# Nanobody variants against acyl carrier protein

The target was a bacterial acyl carrier protein, a small acidic protein that carries growing fatty acid chains. The site comprised its last helix, the neighbouring loops and its N-terminus. All structures and binding effects here were computed rather than measured, and remain predictions however plausible.

Target sequence: METLDIIKDILNDKLDIEPEKVTEETTFEDLEIDSLDQVELICELEDRLGIDFGEPEDLKTVGDVIAYTATLK

Starting nanobody (VHH): DVQLVESGGGLVQPGGSLRLSCAASGFTVSTTAMGWFRQAPGKEREFIGSILGYSGGTFYAVSEKGRFTISRDNSKNTLYLQMNSLRPEDTAVYYCAAVDYGLYAEYAYWGQGTLVTVSS

A model of the two together, with the target as the first chain:
């Protein structure tokens, strides 16, 4: 399962966001998710990928989150 | 066909500065996360830092924060690494790399490297 698909699943399951609305270019601002929602997304993604995000800065789009995971491996 | 070509390496005195370039072809730097790595003789390849494709945000290894700056020029499809306050321990072959957003996002495309030697 691609990292994008995992993110789509989390956003749909936890935040009721339609998977079809999510691309690598999609911003979190576009999805109107707040800081608590972002923390929930990050925590769930950490669990599924077995990684520790730390305290990343400047993650604006879904693509940024995907690319950030490459830096942690 | 993705290609990355590093340049700008050379001999520099301790305390000096150097800017490395990574010319990219086969993809657009403004939408692709890229990074800089280095490998000193007899050591494992070491992550220096990266720039995210869409946001342009930068991340650095903790030990390199403050001395090195990653930037890009989208009109030239080129990634840069500005290195300041260089020390002999910075001597290494420096590589640029680009992320493949496939099944597991990973640095999949690599340049040939450019040698930086810091010596008096």
């Amino acid at each position: 399962m691609e990292t994008l698909d995992i993110i789509k699943d989390i956003l749909n399951d936890k935040l009721d966001i339609e998977p079809e609305k999510v691309t690598e270019e999609t911003t979190f601002e576009d999805l109107e998710i707040d800081s608590l929602d972002q923390v929930e997304l990050i925590c769930e993604l950490e669990d599924r990928l077995g990684i520790d995000f730390g305290e990343p800065e400047d993650l604006k789009t879904v693509g940024d989150v995907i690319a950030y995971t490459a830096t942690l491996k | 066909d993705v290609q990355l070509v590093e340049s700008g390496g050379g001999l520099v005195q301790p305390g000096g500065s150097l800017r490395l370039s990574c010319a990219a072809s086969g993809f657009t730097v403004s939408t692709t996360a890229m990074g800089w790595f280095r490998q000193a003789p007899g050591k494992e390849r070491e992550f220096i830092g990266s720039i995210l494709g869409y946001s342009g945000g930068t991340f650095y290894a903790v030990s390199e924060k403050g001395r090195f700056t990653i930037s890009r020029d989208n009109s030239k499809n080129t990634l840069y690494l500005q290195m300041n306050s260089l020390r002999p321990e910075d001597t290494a072959v420096y590589y640029c790399a680009a992320v493949d957003y496939g099944l597991y996002a990973e640095y999949a495309y690599w340049g040939q490297g450019t040698l930086v030697t810091v010596s008096s």

Numbering is sequential along each chain, without an antibody scheme. Target residues are labelled as such; all others belong to the binder.

## 1. Position 103

The first edit was L to G at position 103 in CDR3, where leucine lay against target E2. The modelled interaction got stronger, and the edit was kept. G103 formed a backbone-to-backbone hydrogen bond with target T3, probably because losing the side chain let the loop approach closely.

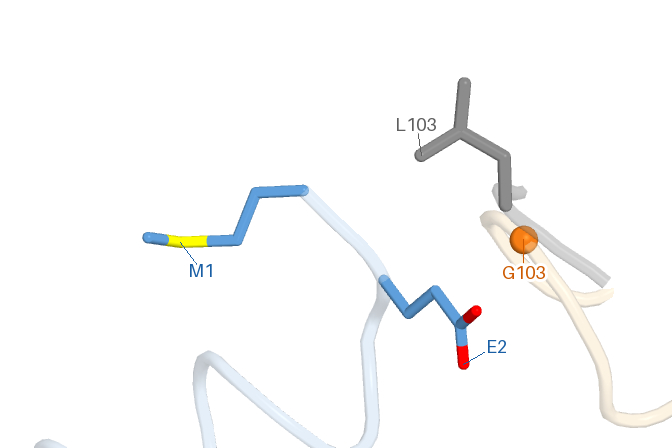
L to G at position 103, with the old side chain in gray, the new residue in orange and target M1 and E2 in blue. Throughout, dashed lines are the polar contacts of just the one model drawn; the discussion ignores those that don't recur across predictions.

## 2. Position 52

In CDR2, L to F at position 52 enlarged a residue touching target D64 and A67. Predicted affinity was about unchanged from the best design so far, so leucine stayed. The ring also reached target L59 and Y68, but Y54, S55 and F59 lost contacts, which may have cancelled the gain.

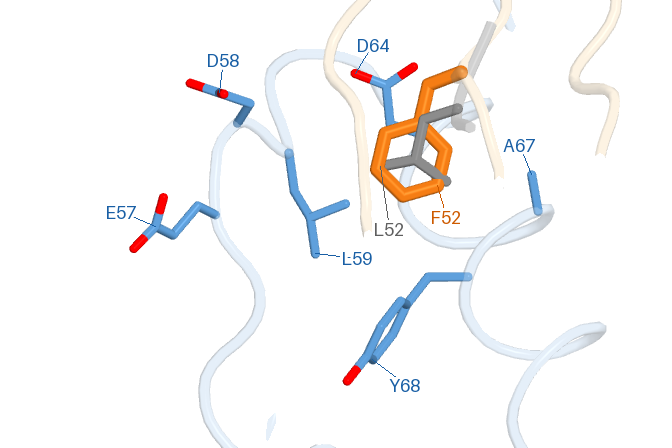
L to F at position 52, with target L59, D64, A67 and Y68.

## 3. Position 33

A to F at position 33 replaced a CDR1 residue that grazed target A67. By the model, this design was far less likely to bind, and it was dropped. No reliable pose emerged; the ring probably lacked room against the helix.

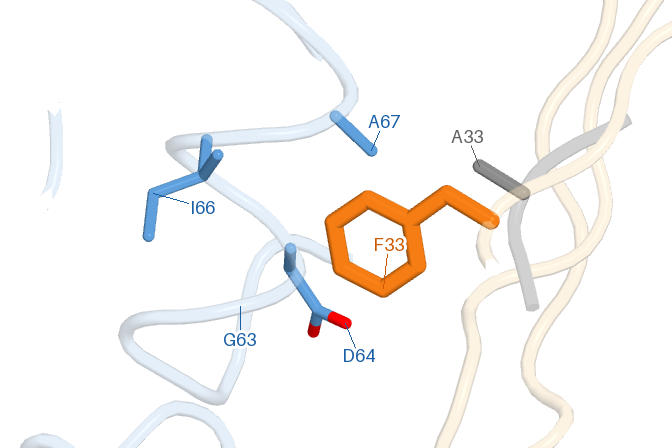
A to F at position 33, with target G63, D64, I66 and A67.

## 4. Positions 103 and 105

G to H at position 103 was paired with A to E at position 105. G103 had bonded to target T3, while A105 touched target I66 and made a backbone hydrogen bond to target K73. The modelled interaction weakened, and neither edit was kept. The pose was uncertain, but crowding by histidine or added negative charge near an acidic target could have contributed.

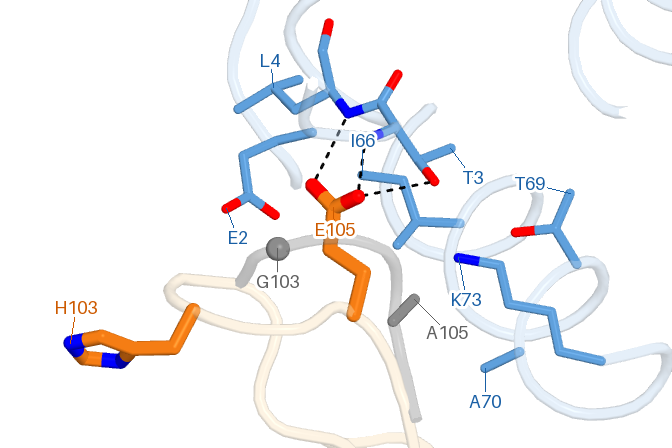
G to H at position 103 and A to E at position 105, with target T3, I66 and K73.

## 5. Positions 33 and 59

This design combined A to G at position 33 with F to M at position 59 in CDR2. Alanine had brushed target A67, and phenylalanine rested on target P56 and Y68. The pair was expected to enhance affinity greatly, and this became the best design so far.

G33 still only grazed target A67, M59 met target Y68 and T71, and S50 gained a hydrogen bond to target T71. Smaller or more flexible residues may have seated the helix better, though neither edit was tested alone.

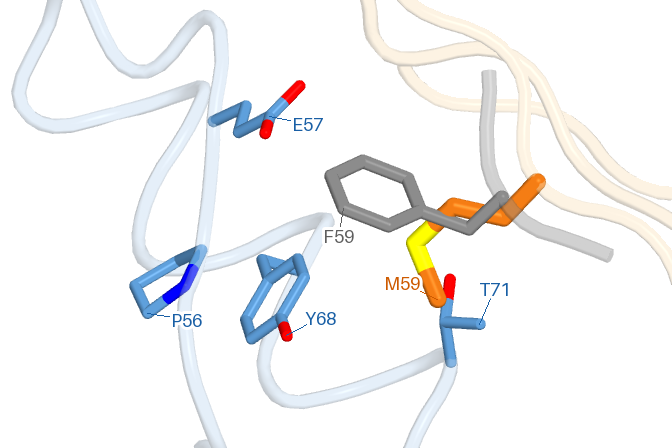
F to M at position 59, with target P56, Y68 and T71.

## 6. Position 102

G to K at position 102 altered a CDR3 residue in marginal contact with target E2. The modelled interaction stayed about the same, and glycine remained. Lysine formed a salt bridge with target E24, whose benefit was perhaps offset by the cost of ordering and desolvating a long side chain.

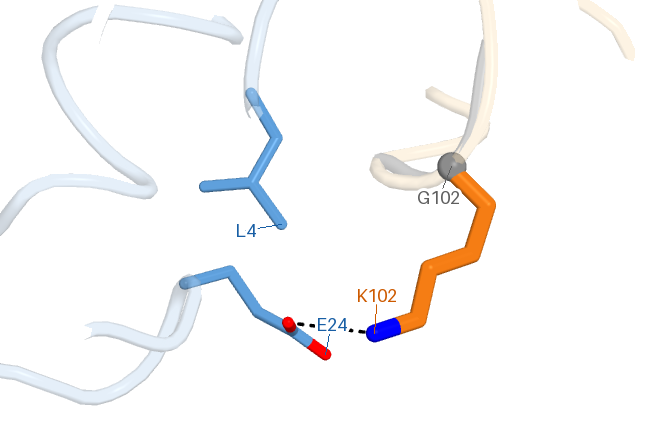
G to K at position 102, with target L4 and E24.

## 7. Positions 102 and 104

G to H at position 102 accompanied Y to D at position 104. G102 had skimmed target E2; Y104 lay against that residue and bonded through its backbone to target K73. The design was more likely to bind, by the model, and both edits were carried forward.

H102 hydrogen-bonded to target E24, D104 kept the backbone bond, and Y54 gained contact with target E24 and E25. A better fit to this acidic loop may explain the joint effect.

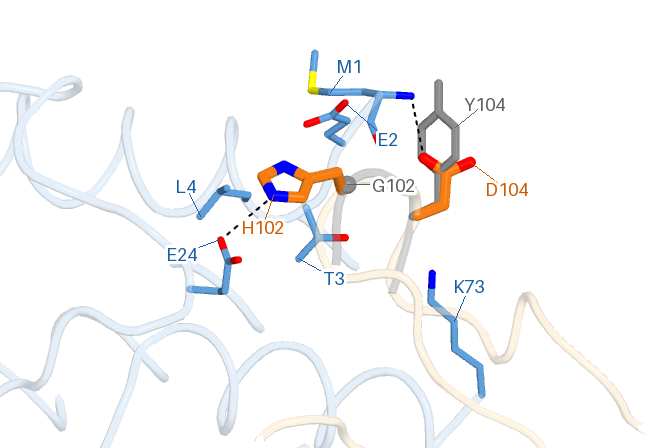
G to H at position 102 and Y to D at position 104, with target E2, E24 and K73.

## 8. Positions 101 and 103

The edits were Y to R at position 101 and G to H at position 103. Y101 had covered target E24, G63 and I66, and G103 bonded to target T3. The modelled interaction became far weaker, so both were discarded. No dependable pose was found; losing the aromatic ring or crowding the backbone contact could have been responsible.

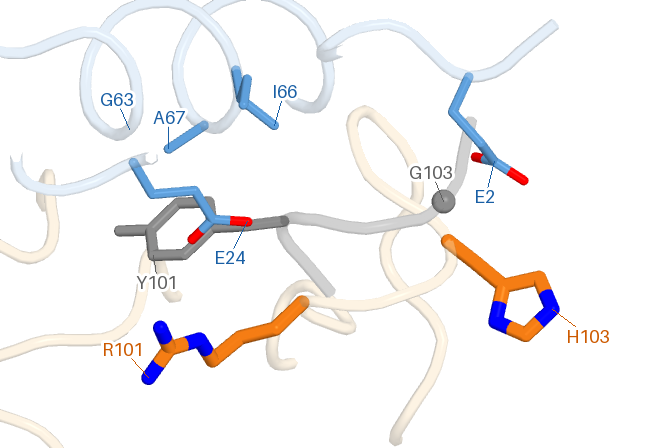
Y to R at position 101 and G to H at position 103, with target E2, E24, G63 and I66.

## 9. Positions 102 and 105

H to N at position 102 came with A to M at position 105. Histidine had bonded to target E24, and alanine sat against target T3 and T69. These edits were expected to reduce affinity sharply and were not retained. The binder could not be placed reliably. Methionine may have been too large, or asparagine a poor substitute in the hydrogen bond.

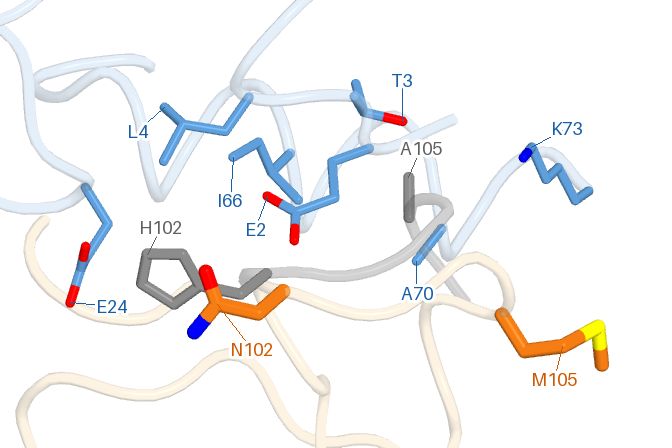
H to N at position 102 and A to M at position 105, laid onto the earlier design's pose, with target T3, E24 and I66.

## 10. Position 102

H to G at position 102 removed the side chain bonded to target E24. The modelled interaction got weaker, and histidine stayed. Glycine only brushed target E2, while D104 gained a backbone bond to that glutamate but brought a like charge close to it. This single edit supported a contribution from histidine, at least alongside D104.

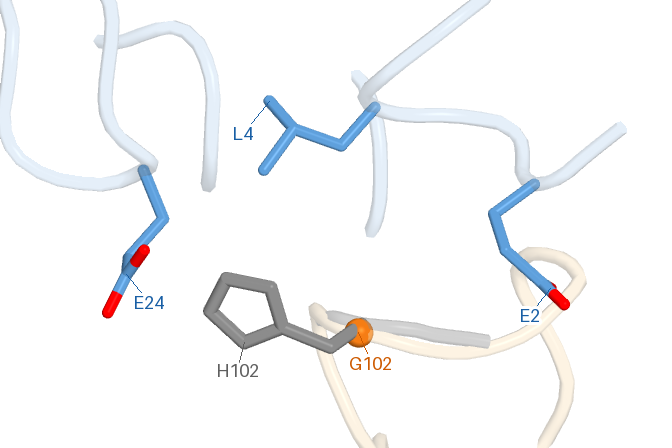
H to G at position 102, with target E2, L4 and E24.

## 11. Positions 50 and 99

S to N at position 50 in CDR2 was combined with V to L at position 99 in CDR3. Serine had hydrogen-bonded to target T71, and valine touched target A67 and A70. Binding became far less likely, by the model, and the pair was dropped. The pose was unresolved, but either larger side chain might have crowded the helix.

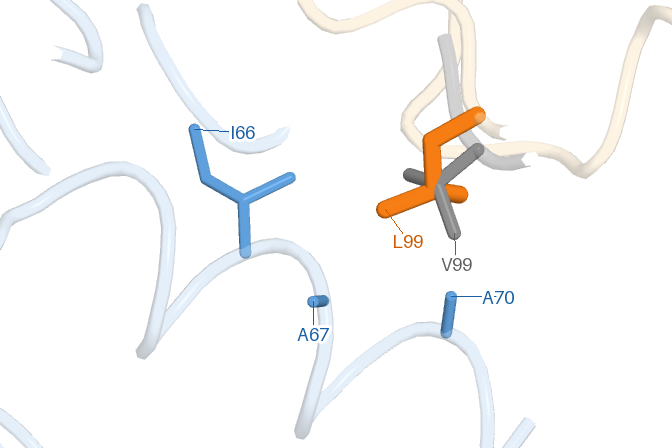
V to L at position 99, with target I66, A67 and A70.

## 12. Positions 54 and 105

This design carried Y to A at position 54 in CDR2 and A to G at position 105. Y54 had spanned target E24, E25, T61 and G63, while A105 met target T3 and T69. The modelled interaction was much weaker, and neither edit was kept.

A54 retained only a backbone bond to target D64, G105 made glancing contacts, and F47 and S50 lost hold of target T71. Reduced packing at either edited position probably contributed.

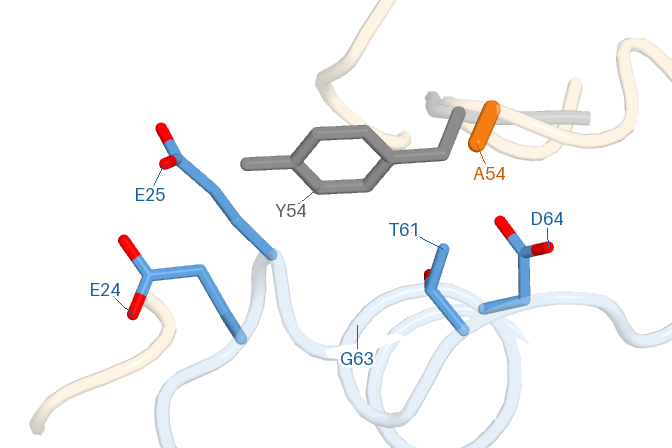
Y to A at position 54, with target E24, E25, T61 and G63.

## 13. Position 54

Y to I at position 54 replaced the same ring over target E24, E25, T61 and G63. The edit was expected to reduce affinity, so tyrosine stayed. Isoleucine held target E25, T61 and the backbone bond to target D64, but missed target E24 and G63, and H102 lost its hydrogen bond. Tyrosine's reach appeared to matter.

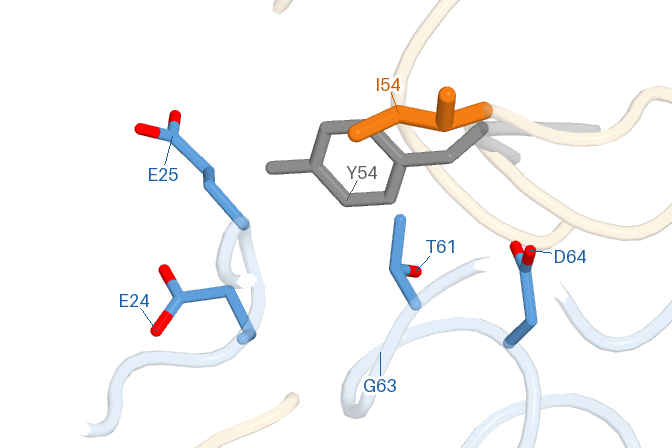
Y to I at position 54, with target E24, E25, T61 and D64.

## 14. Positions 52 and 59

L to H at position 52 was paired with M to F at position 59. Leucine had contacted target D58, D64, A67 and Y68, and methionine target Y68 and T71. By the model, the design was much less likely to bind, and it was set aside.

H52 bonded to the backbone of target E57 but left target A67, F59 added target L72, and Y54 lost target E24, E25 and G63. Either edit may have shifted CDR2 away from the acidic loop.

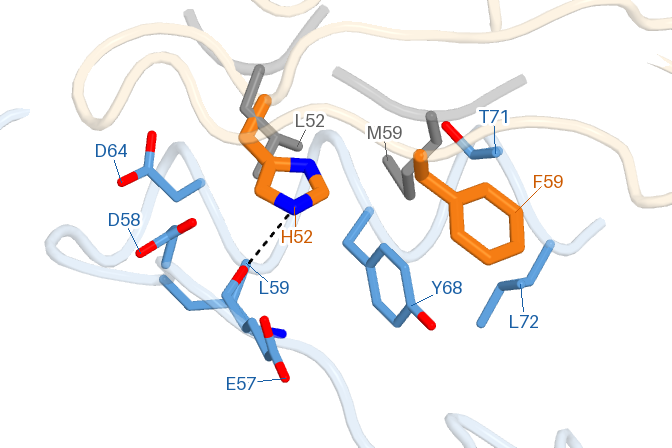
L to H at position 52 and M to F at position 59, with target E57, D64, Y68 and T71.

## 15. Positions 55 and 101

The edits were S to R at position 55 in CDR2 and Y to R at position 101. S55 had hydrogen-bonded to target D58 and D64 and touched target K60; Y101 lay on target E24, G63 and I66. The modelled interaction weakened greatly, and both were dropped. No trustworthy pose resulted, suggesting that complementary charge could not replace local fit.

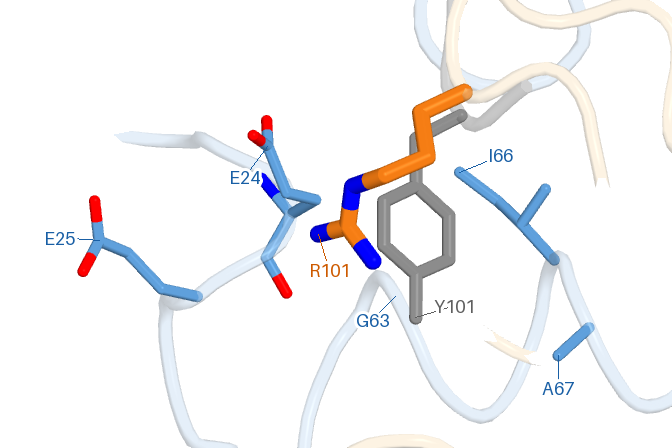
Y to R at position 101, laid onto the earlier design's pose, with target E24, G63 and I66.

## 16. Position 107

In CDR3, Y to N at position 107 replaced a residue that rested on target A70 and hydrogen-bonded to target T71. A large reduction in affinity was expected, and tyrosine was retained. The pose was uncertain, but asparagine was probably too short to serve both roles.

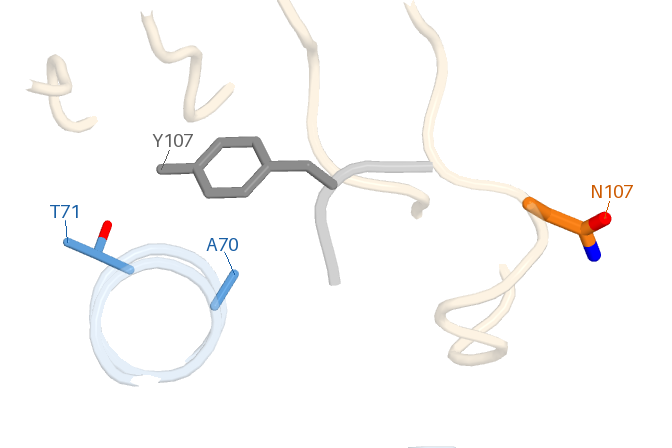
Y to N at position 107, laid onto the earlier design's pose, with target A70 and T71.

## 17. Positions 101 and 102

Y to E at position 101 accompanied H to R at position 102. Both old residues had engaged target E24, and tyrosine also covered target G63 and I66. The modelled interaction got far weaker, and the pair was discarded.

E101 kept tyrosine's partners, R102 touched target E24 without the hydrogen bond, and Y54 lost target E24, E25 and G63. Repulsion between E101 and target E24 may have added to these losses.

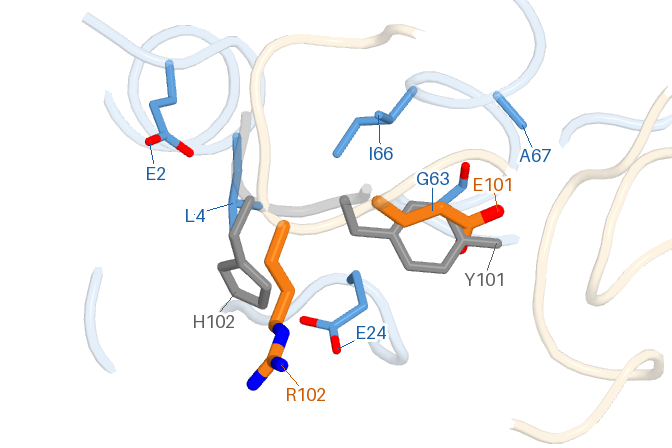
Y to E at position 101 and H to R at position 102, with target E24, G63 and I66.

## 18. Position 101

Y to V at position 101 exchanged the ring on target E24, G63 and I66 for a short, branched side chain. This design was far less likely to bind, by the model, and was not kept. Valine missed target G63, and Y54 again lost target E24, E25 and G63. Y101 may therefore have helped to position Y54.

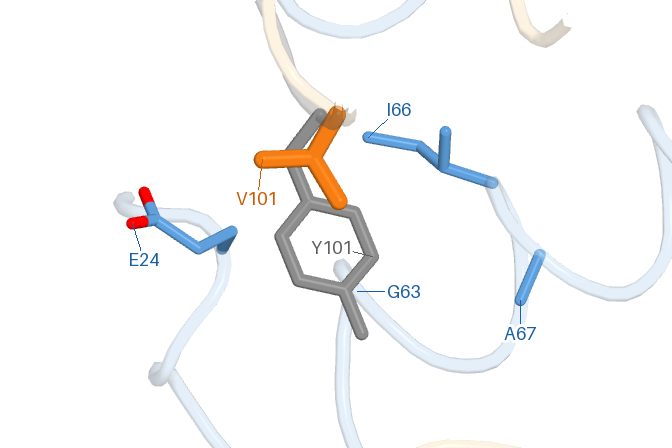
Y to V at position 101, with target E24, G63 and I66.

## Overall result

Design 7 ranked best, with a far stronger modelled interaction than the start. It carried G33, M59, H102, G103 and D104.

Final sequence: DVQLVESGGGLVQPGGSLRLSCAASGFTVSTTGMGWFRQAPGKEREFIGSILGYSGGTMYAVSEKGRFTISRDNSKNTLYLQMNSLRPEDTAVYYCAAVDYHGDAEYAYWGQGTLVTVSS

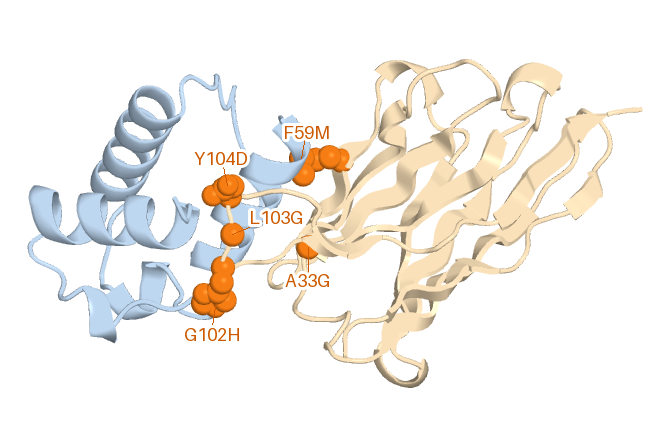
The final complex, with the target pale blue, the binder pale orange and side chains differing from the start as orange spheres.

## What the target wants from a binder

The predictions favored tyrosines at positions 54 and 101, over target E24 and G63, and at position 107, against target A70 and T71. Each outranked a smaller replacement tested alone. Along the target's last helix, they favored hydrophobic packing from L52, M59 and V99, accompanied by framework F47, with small residues at positions 33, 50 and 105, though much of this evidence came from paired edits. The preferred polar contacts were S50 to target T71, S55 to target D58 and D64, H102 to target E24, and the backbones of G103 and D104 to target T3 and K73, respectively.

The predictions argued against adding bulk at close approaches, shrinking the three tyrosines, or pulling Y54 off the acidic loop. Despite the target's acidity, no design that added lysine or arginine improved predicted affinity.